Binding an exposed strand surface of a phosphoesterase with a nanobody

A protein surface built from β-strands poses a mixed chemical problem: a binder must cover its nonpolar side chains while replacing the water around any polar groups it buries. The site considered here, on a phosphoesterase from Eubacteriales, is mostly strand and carries aromatic, aliphatic and polar residues side by side. The binder is a 125-residue nanobody. All structures and outcomes are computed, and none has been confirmed by experiment.

Target sequence: MIRALILSDIHGEENNLRWLLEEVWKQVGPIDAYICLGDGVRDFDRAEAFIRERDPHATMYAVRGNCDFTANHPDRLVIHLGGLKIYMTHGHIHRVKSGLDYLYGAARAEGVDIALYGHTHRANVEYTQPWMINPGAAQDDCCAMLEIENSKPHVKMISLGFK

Starting nanobody: AVQLQASGGGFVQPGGSLRLSCAASGFTFLIQAMGWFRQAPGKEREFVSAIEVVVGNTYYADSVKGRFTISRDNSKNTVYLQMNSLRAEDTATYYCAAATSLSYELPNPEVYDYWGQGTQVTVSS

Numbering runs sequentially along each chain and follows no antibody scheme. In the starting model, CDR1 reaches target Gln27, Lys156 and Met157. CDR2 lies against target Ala123, Asn124 and Met157 and forms hydrogen bonds to Val125 and Tyr127, while CDR3 meets target Tyr127, Val155 and Lys156. Each variant is made from and compared with the reference, the best design so far.

Swapping in L30S/S103T is predicted to leave the nanobody a weaker binder. Binder Leu30 has no consistent target contact, and Ser103 only grazes target Tyr127, Trp131, Pro153 and His154. The variant cannot be placed reliably on the target, which these sparse contacts do not explain.

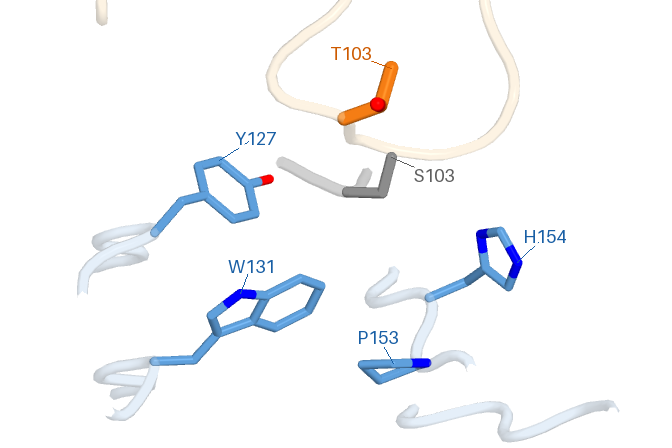
S103T is shown beside target Tyr127, Trp131, Pro153 and His154, with the old side chain gray, the new one orange and the target residues blue. In every panel, a dashed line is a polar contact in that particular model; only those that persist from model to model count as bonds in the text.

F29S/S101A counts as a loss for predicted binding. In the reference, binder Phe29 rests on target Gln27 and binder Ser101 on target Lys156. The variant sheds an aromatic ring and a hydroxyl together, and either could account for its uncertain binding mode.

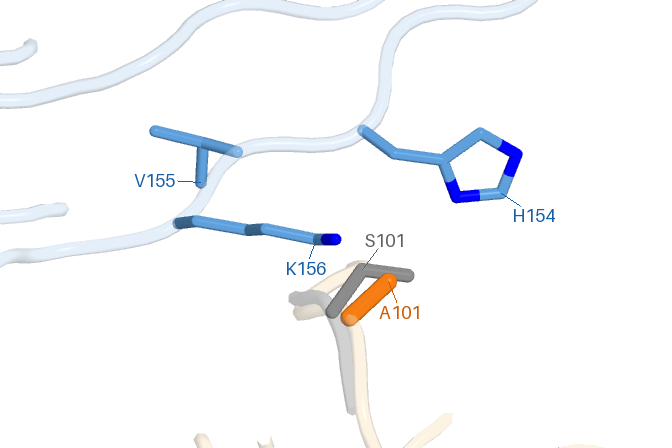
S101A is shown with target His154, Val155 and Lys156.

What V54I/S101A does is reduce predicted binding. It enlarges binder Val54, which lies against target Met157, and again removes the hydroxyl beside target Lys156. No dependable complex emerges, and the two effects cannot be separated here.

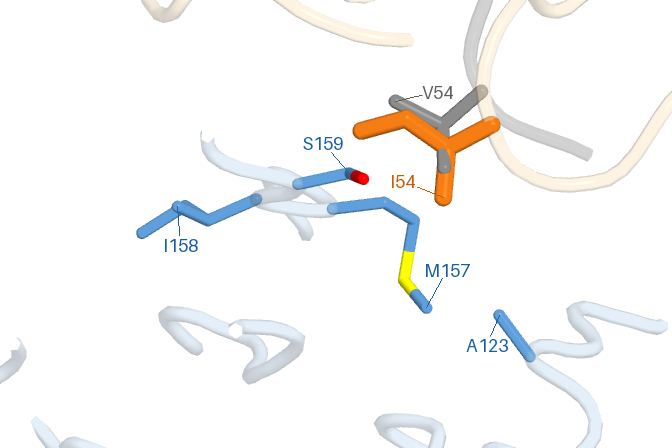
V54I is shown with target Ala123, Met157, Ile158 and Ser159.

V54I alone is classed as affinity-reducing in the prediction. One added methylene is enough to leave the nanobody's placement uncertain, suggesting that valine already fills the available space beside target Met157.

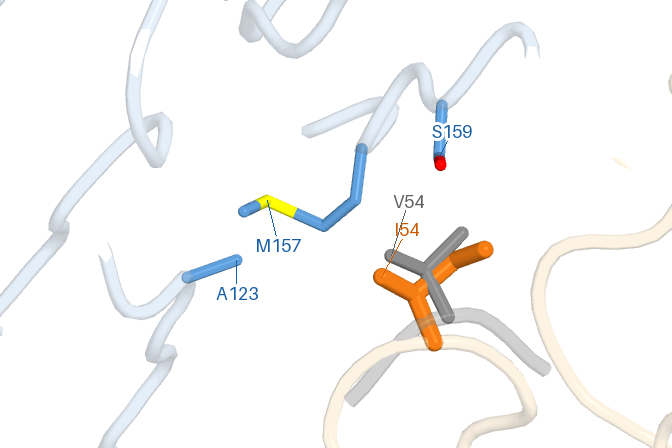
V54I is shown near target Ala123, Met157 and Ser159.

L102R/Y104R renders the nanobody less potent in modelled binding. Binder Leu102 packs against target Val155 and shares a backbone hydrogen bond with it, while binder Tyr104 leans on target Tyr127. Two long cationic side chains may suit these largely nonpolar contacts poorly, although the variant's pose is too doubtful to confirm this.

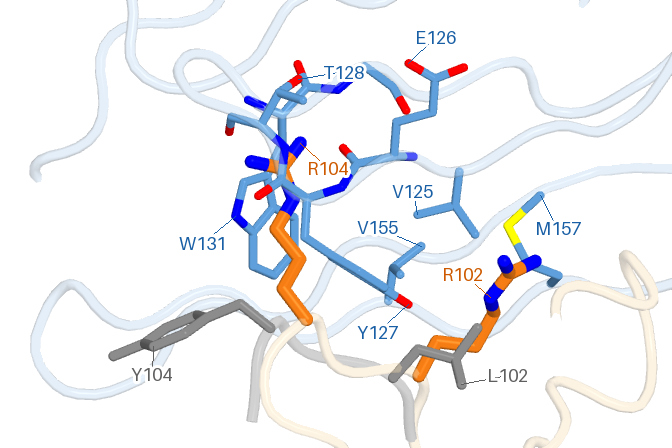
L102R/Y104R is overlaid on the reference pose, near target Val125, Tyr127, Trp131 and Val155.

Introducing S101E/Y104W is expected to weaken binding. Glutamate could in principle pair with target Lys156, and tryptophan could cover more of target Tyr127, but no credible arrangement results. Added bulk at either position is a possible cause.

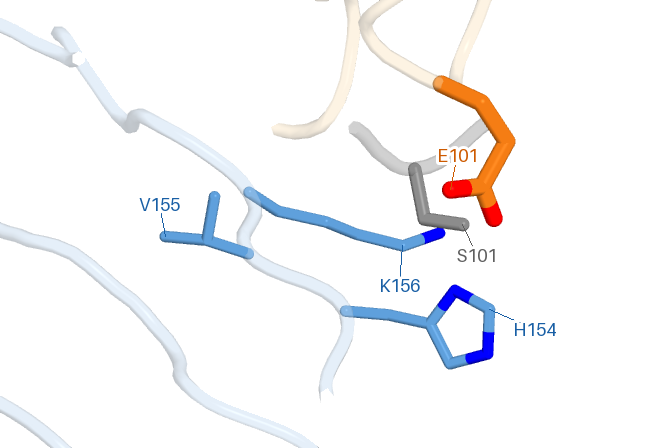
S101E is shown beside target His154, Val155 and Lys156.

L102M/Y104F is a setback for computed binding. Both mutations are conservative, yet the contacts with target Val155 and Tyr127 can no longer be assigned with confidence. The leucine's branched shape, the binder tyrosine's hydroxyl or both may matter.

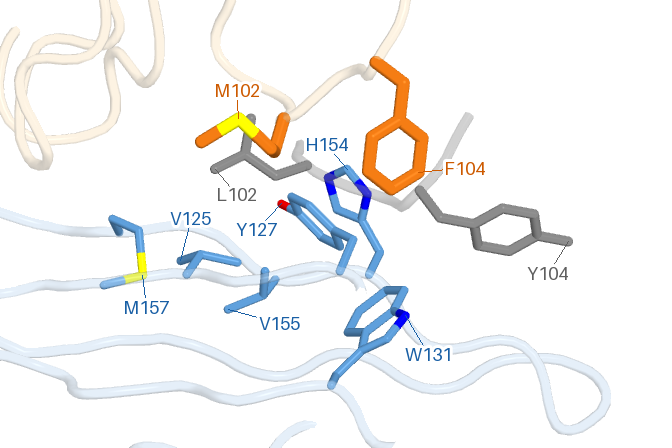
L102M/Y104F is shown with target Tyr127, Trp131, Val155 and Met157.

The effect of Y59F is to boost predicted binding greatly, and this variant replaces the starting design as the reference. Binder residue 59, in CDR2, only brushes target Tyr127 before and after, so the contacts do not explain the gain. One possibility is that a ring without a hydroxyl is easier to desolvate at the interface edge.

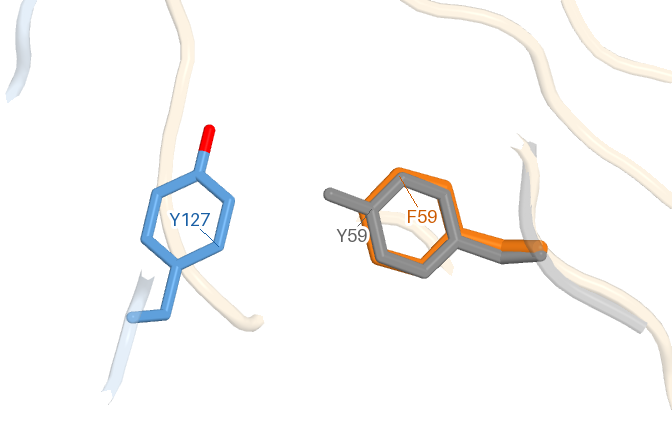
Y59F is shown beside target Tyr127.

On this background, V54I/S101A is classed as strongly affinity-reducing in the model. Binder Val54 now touches target Ser159 as well as Met157, and binder Ser101 still meets target Lys156. The variant has no well-defined pose, so Phe59 apparently does not make the nanobody tolerant of this pair.

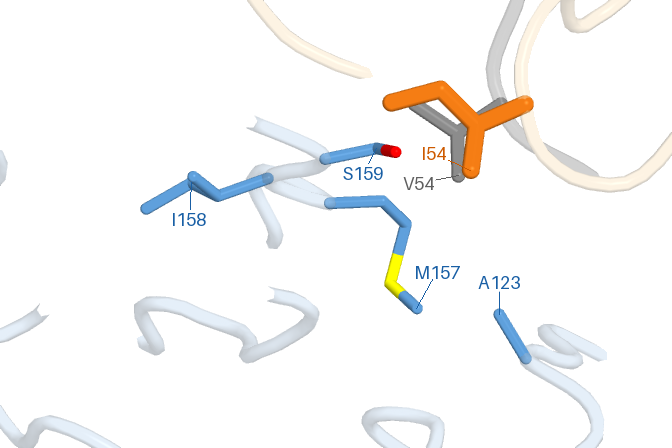
V54I is shown among target Ala123, Met157, Ile158 and Ser159.

S101A by itself renders the nanobody far less potent in predicted binding. Removing only the hydroxyl from the residue beside target Lys156 leaves the complex uncertain. A small polar side chain seems to be preferred, consistent with the earlier losses involving alanine or glutamate here.

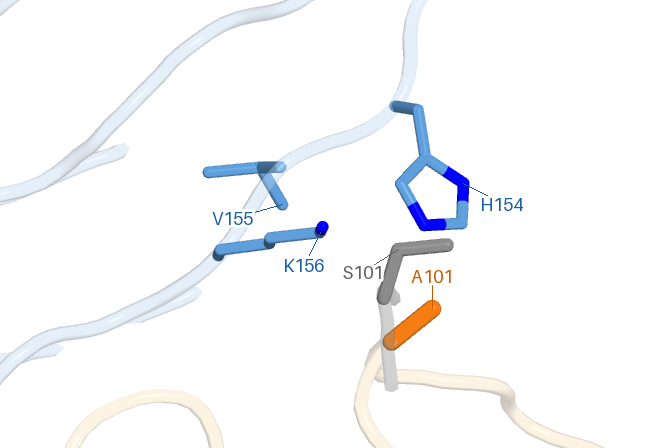
S101A is shown near target His154, Val155 and Lys156.

Swapping in A33R/Y104E is predicted to give a stronger binder, and both mutations are carried forward. Binder Ala33 makes no lasting contact, whereas Arg33 reaches target Tyr127 with a hydrogen bond. Binder Glu104 keeps the packing against target Tyr127 and adds both packing and a hydrogen bond with target Trp131, whose indole NH is a natural partner for a carboxylate. Binder Leu102 also gains contact with target Tyr127. Fuller engagement of the two aromatic residues plausibly underlies the gain, but neither mutation can be credited alone.

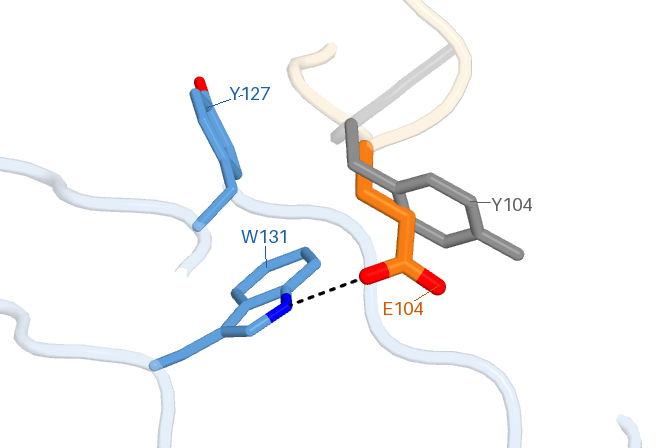
Y104E is shown with target Tyr127 and Trp131.

V55Y amounts to a large loss for predicted binding. Binder Val55 nestles against target Ala123, Asn124 and Met157, and with tyrosine there the nanobody finds no convincing placement. The phenol ring is probably too large for this space.

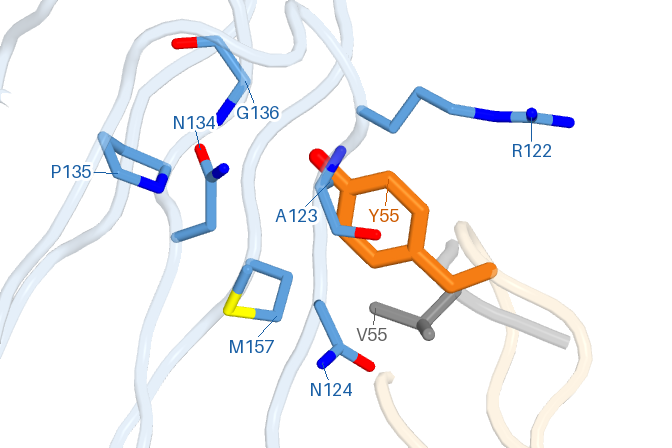
V55Y is overlaid on the reference pose, near target Arg122, Ala123, Asn124 and Met157.

What V111T does is leave computed binding about where it was, so the reference stands. Neither valine nor threonine at this CDR3 position holds a contact with the target. The hydrogen bond from binder Arg33 to target Tyr127 disappears without evident cost, suggesting that it is not essential.

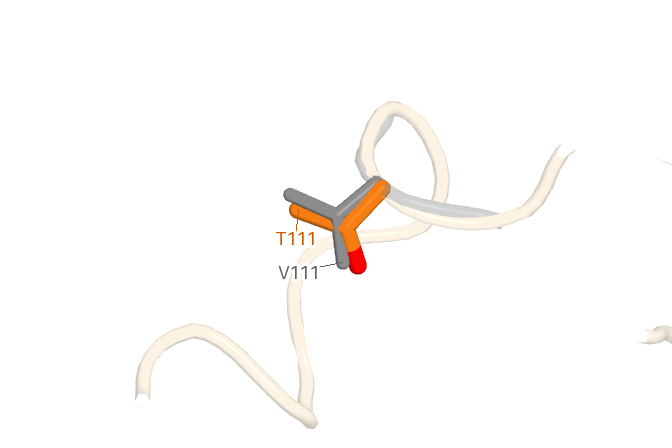
V111T is shown with no target residue close enough to draw.

S103T/E104D is classed as affinity-enhancing in the prediction and becomes the reference. Where binder Ser103 only skims the surface, Thr103 settles against target His154. The shorter binder Asp104 still lies against target Tyr127 and Trp131 but loses the hydrogen bond to the latter. The threonine methyl may supply useful packing, although neither mutation is isolated, and S103T also belongs to a losing variant with L30S.

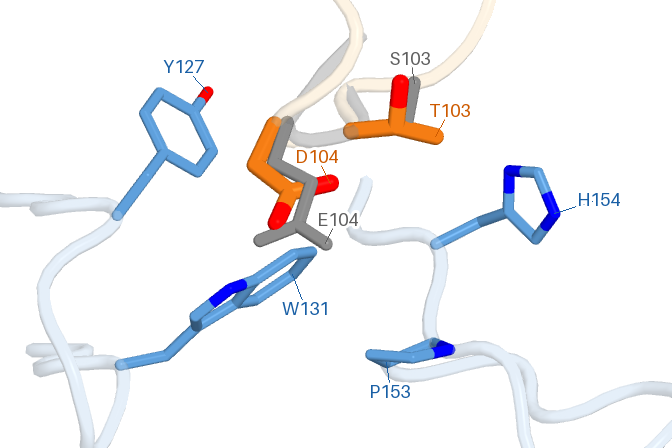
S103T/E104D is shown with target Tyr127, Trp131, Pro153 and His154.

Q32M renders the nanobody much less potent in modelled binding. Binder Gln32 lies across target Lys156 and Met157 and forms a hydrogen bond to the Met157 backbone. Methionine is similar in size but lacks the amide, which may be why the variant has no reliable pose.

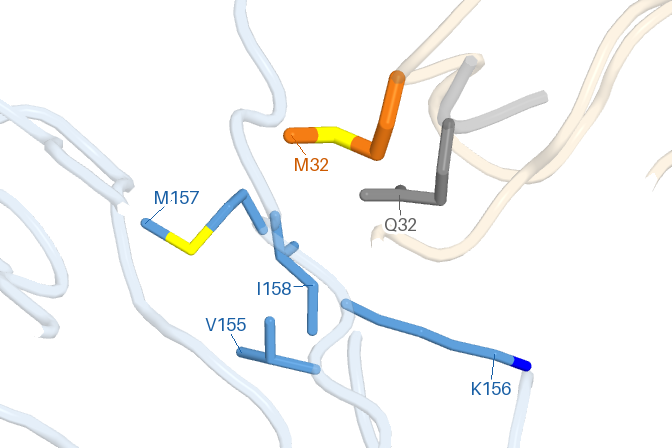
Q32M is shown beside target Val155, Lys156, Met157 and Ile158.

Introducing T103S/D104P is expected to leave a weaker binder. Binder residue 103 returns to a glancing contact with target His154. Binder Pro104 retains the packing against target Tyr127 and Trp131, but binder Leu102 and Leu106 both lose contact with that tyrosine. Proline's constrained backbone may reshape the loop, though the missing threonine methyl could also contribute.

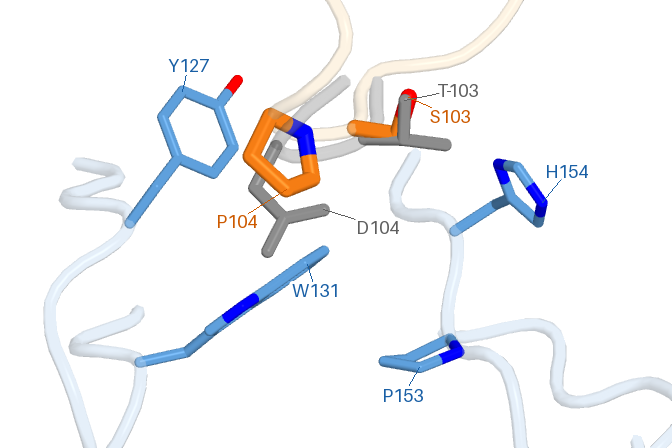
T103S/D104P is shown with target Tyr127, Trp131, Pro153 and His154.

Q32R is a severe setback for predicted binding. The glutamine's hydrogen bond to the target Met157 backbone has no identifiable replacement, because the complex becomes ill defined. Arginine can donate hydrogen bonds, but it is longer and would bring positive charge near target Lys156. Together with Q32M, this suggests a need for a neutral polar group of suitable reach.

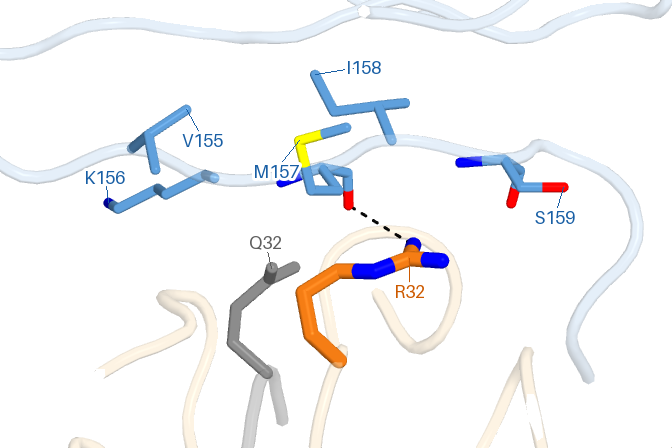
Q32R is shown near target Val155, Lys156, Met157 and Ser159.

The effect of F29S is to leave predicted binding essentially unchanged, and the mutation is not kept. Binder Ser29 gives up the contact that Phe29 makes with target Gln27, which therefore appears dispensable on this background. The earlier loss with F29S/S101A more plausibly reflects S101A.

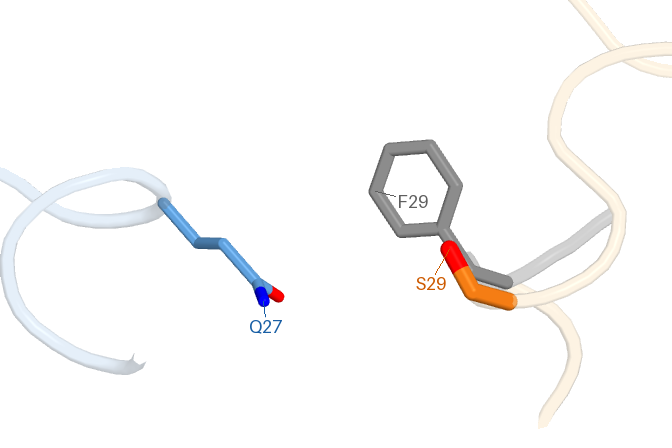
F29S is shown beside target Gln27.

The best design overall carries A33R/Y59F/S103T/Y104D. It is predicted to bind far better than the starting nanobody, and its interface is modelled with confidence.

Final sequence: AVQLQASGGGFVQPGGSLRLSCAASGFTFLIQRMGWFRQAPGKEREFVSAIEVVVGNTFYADSVKGRFTISRDNSKNTVYLQMNSLRAEDTATYYCAAATSLTDELPNPEVYDYWGQGTQVTVSS

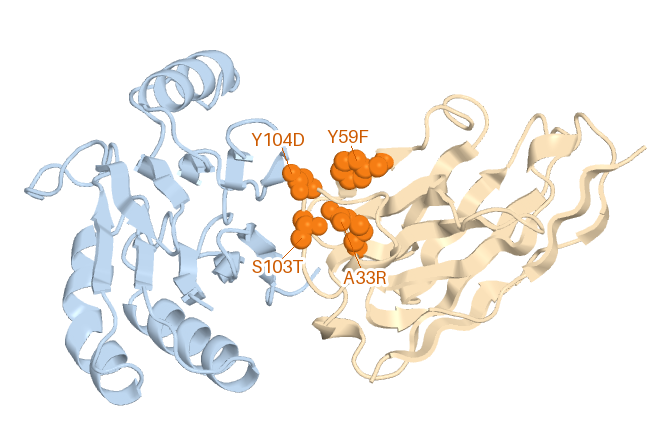
The final complex is shown with the target pale blue, the binder pale orange and the side chains that differ from the start as orange spheres.

The predictions favor a binder that satisfies the backbone of the target's strands and fits closely over their side chains. Binder Gln32, Asn57 and Leu102 form hydrogen bonds to the backbones of target Met157, Val125 and Val155, respectively. Single mutations support glutamine at binder position 32, compact valines at 54 and 55, and serine at 101, which forms a hydrogen bond to target His154 in the final model.

Target Tyr127 is the other focus, with hydrogen bonds to binder Arg33 and Glu52 and packing from binder Phe59, Leu102, Asp104 and Leu106. Phenylalanine is strongly preferred to tyrosine at binder position 59. Arginine at 33, threonine at 103 and an acidic residue at 104 are also favored, though only on the evidence of paired mutations. The predictions argue against enlarging binder residues 54 or 55, replacing the amide at 32 or removing the hydroxyl at 101, and more tentatively against replacing Leu102 or placing proline, arginine, tryptophan or phenylalanine at 104.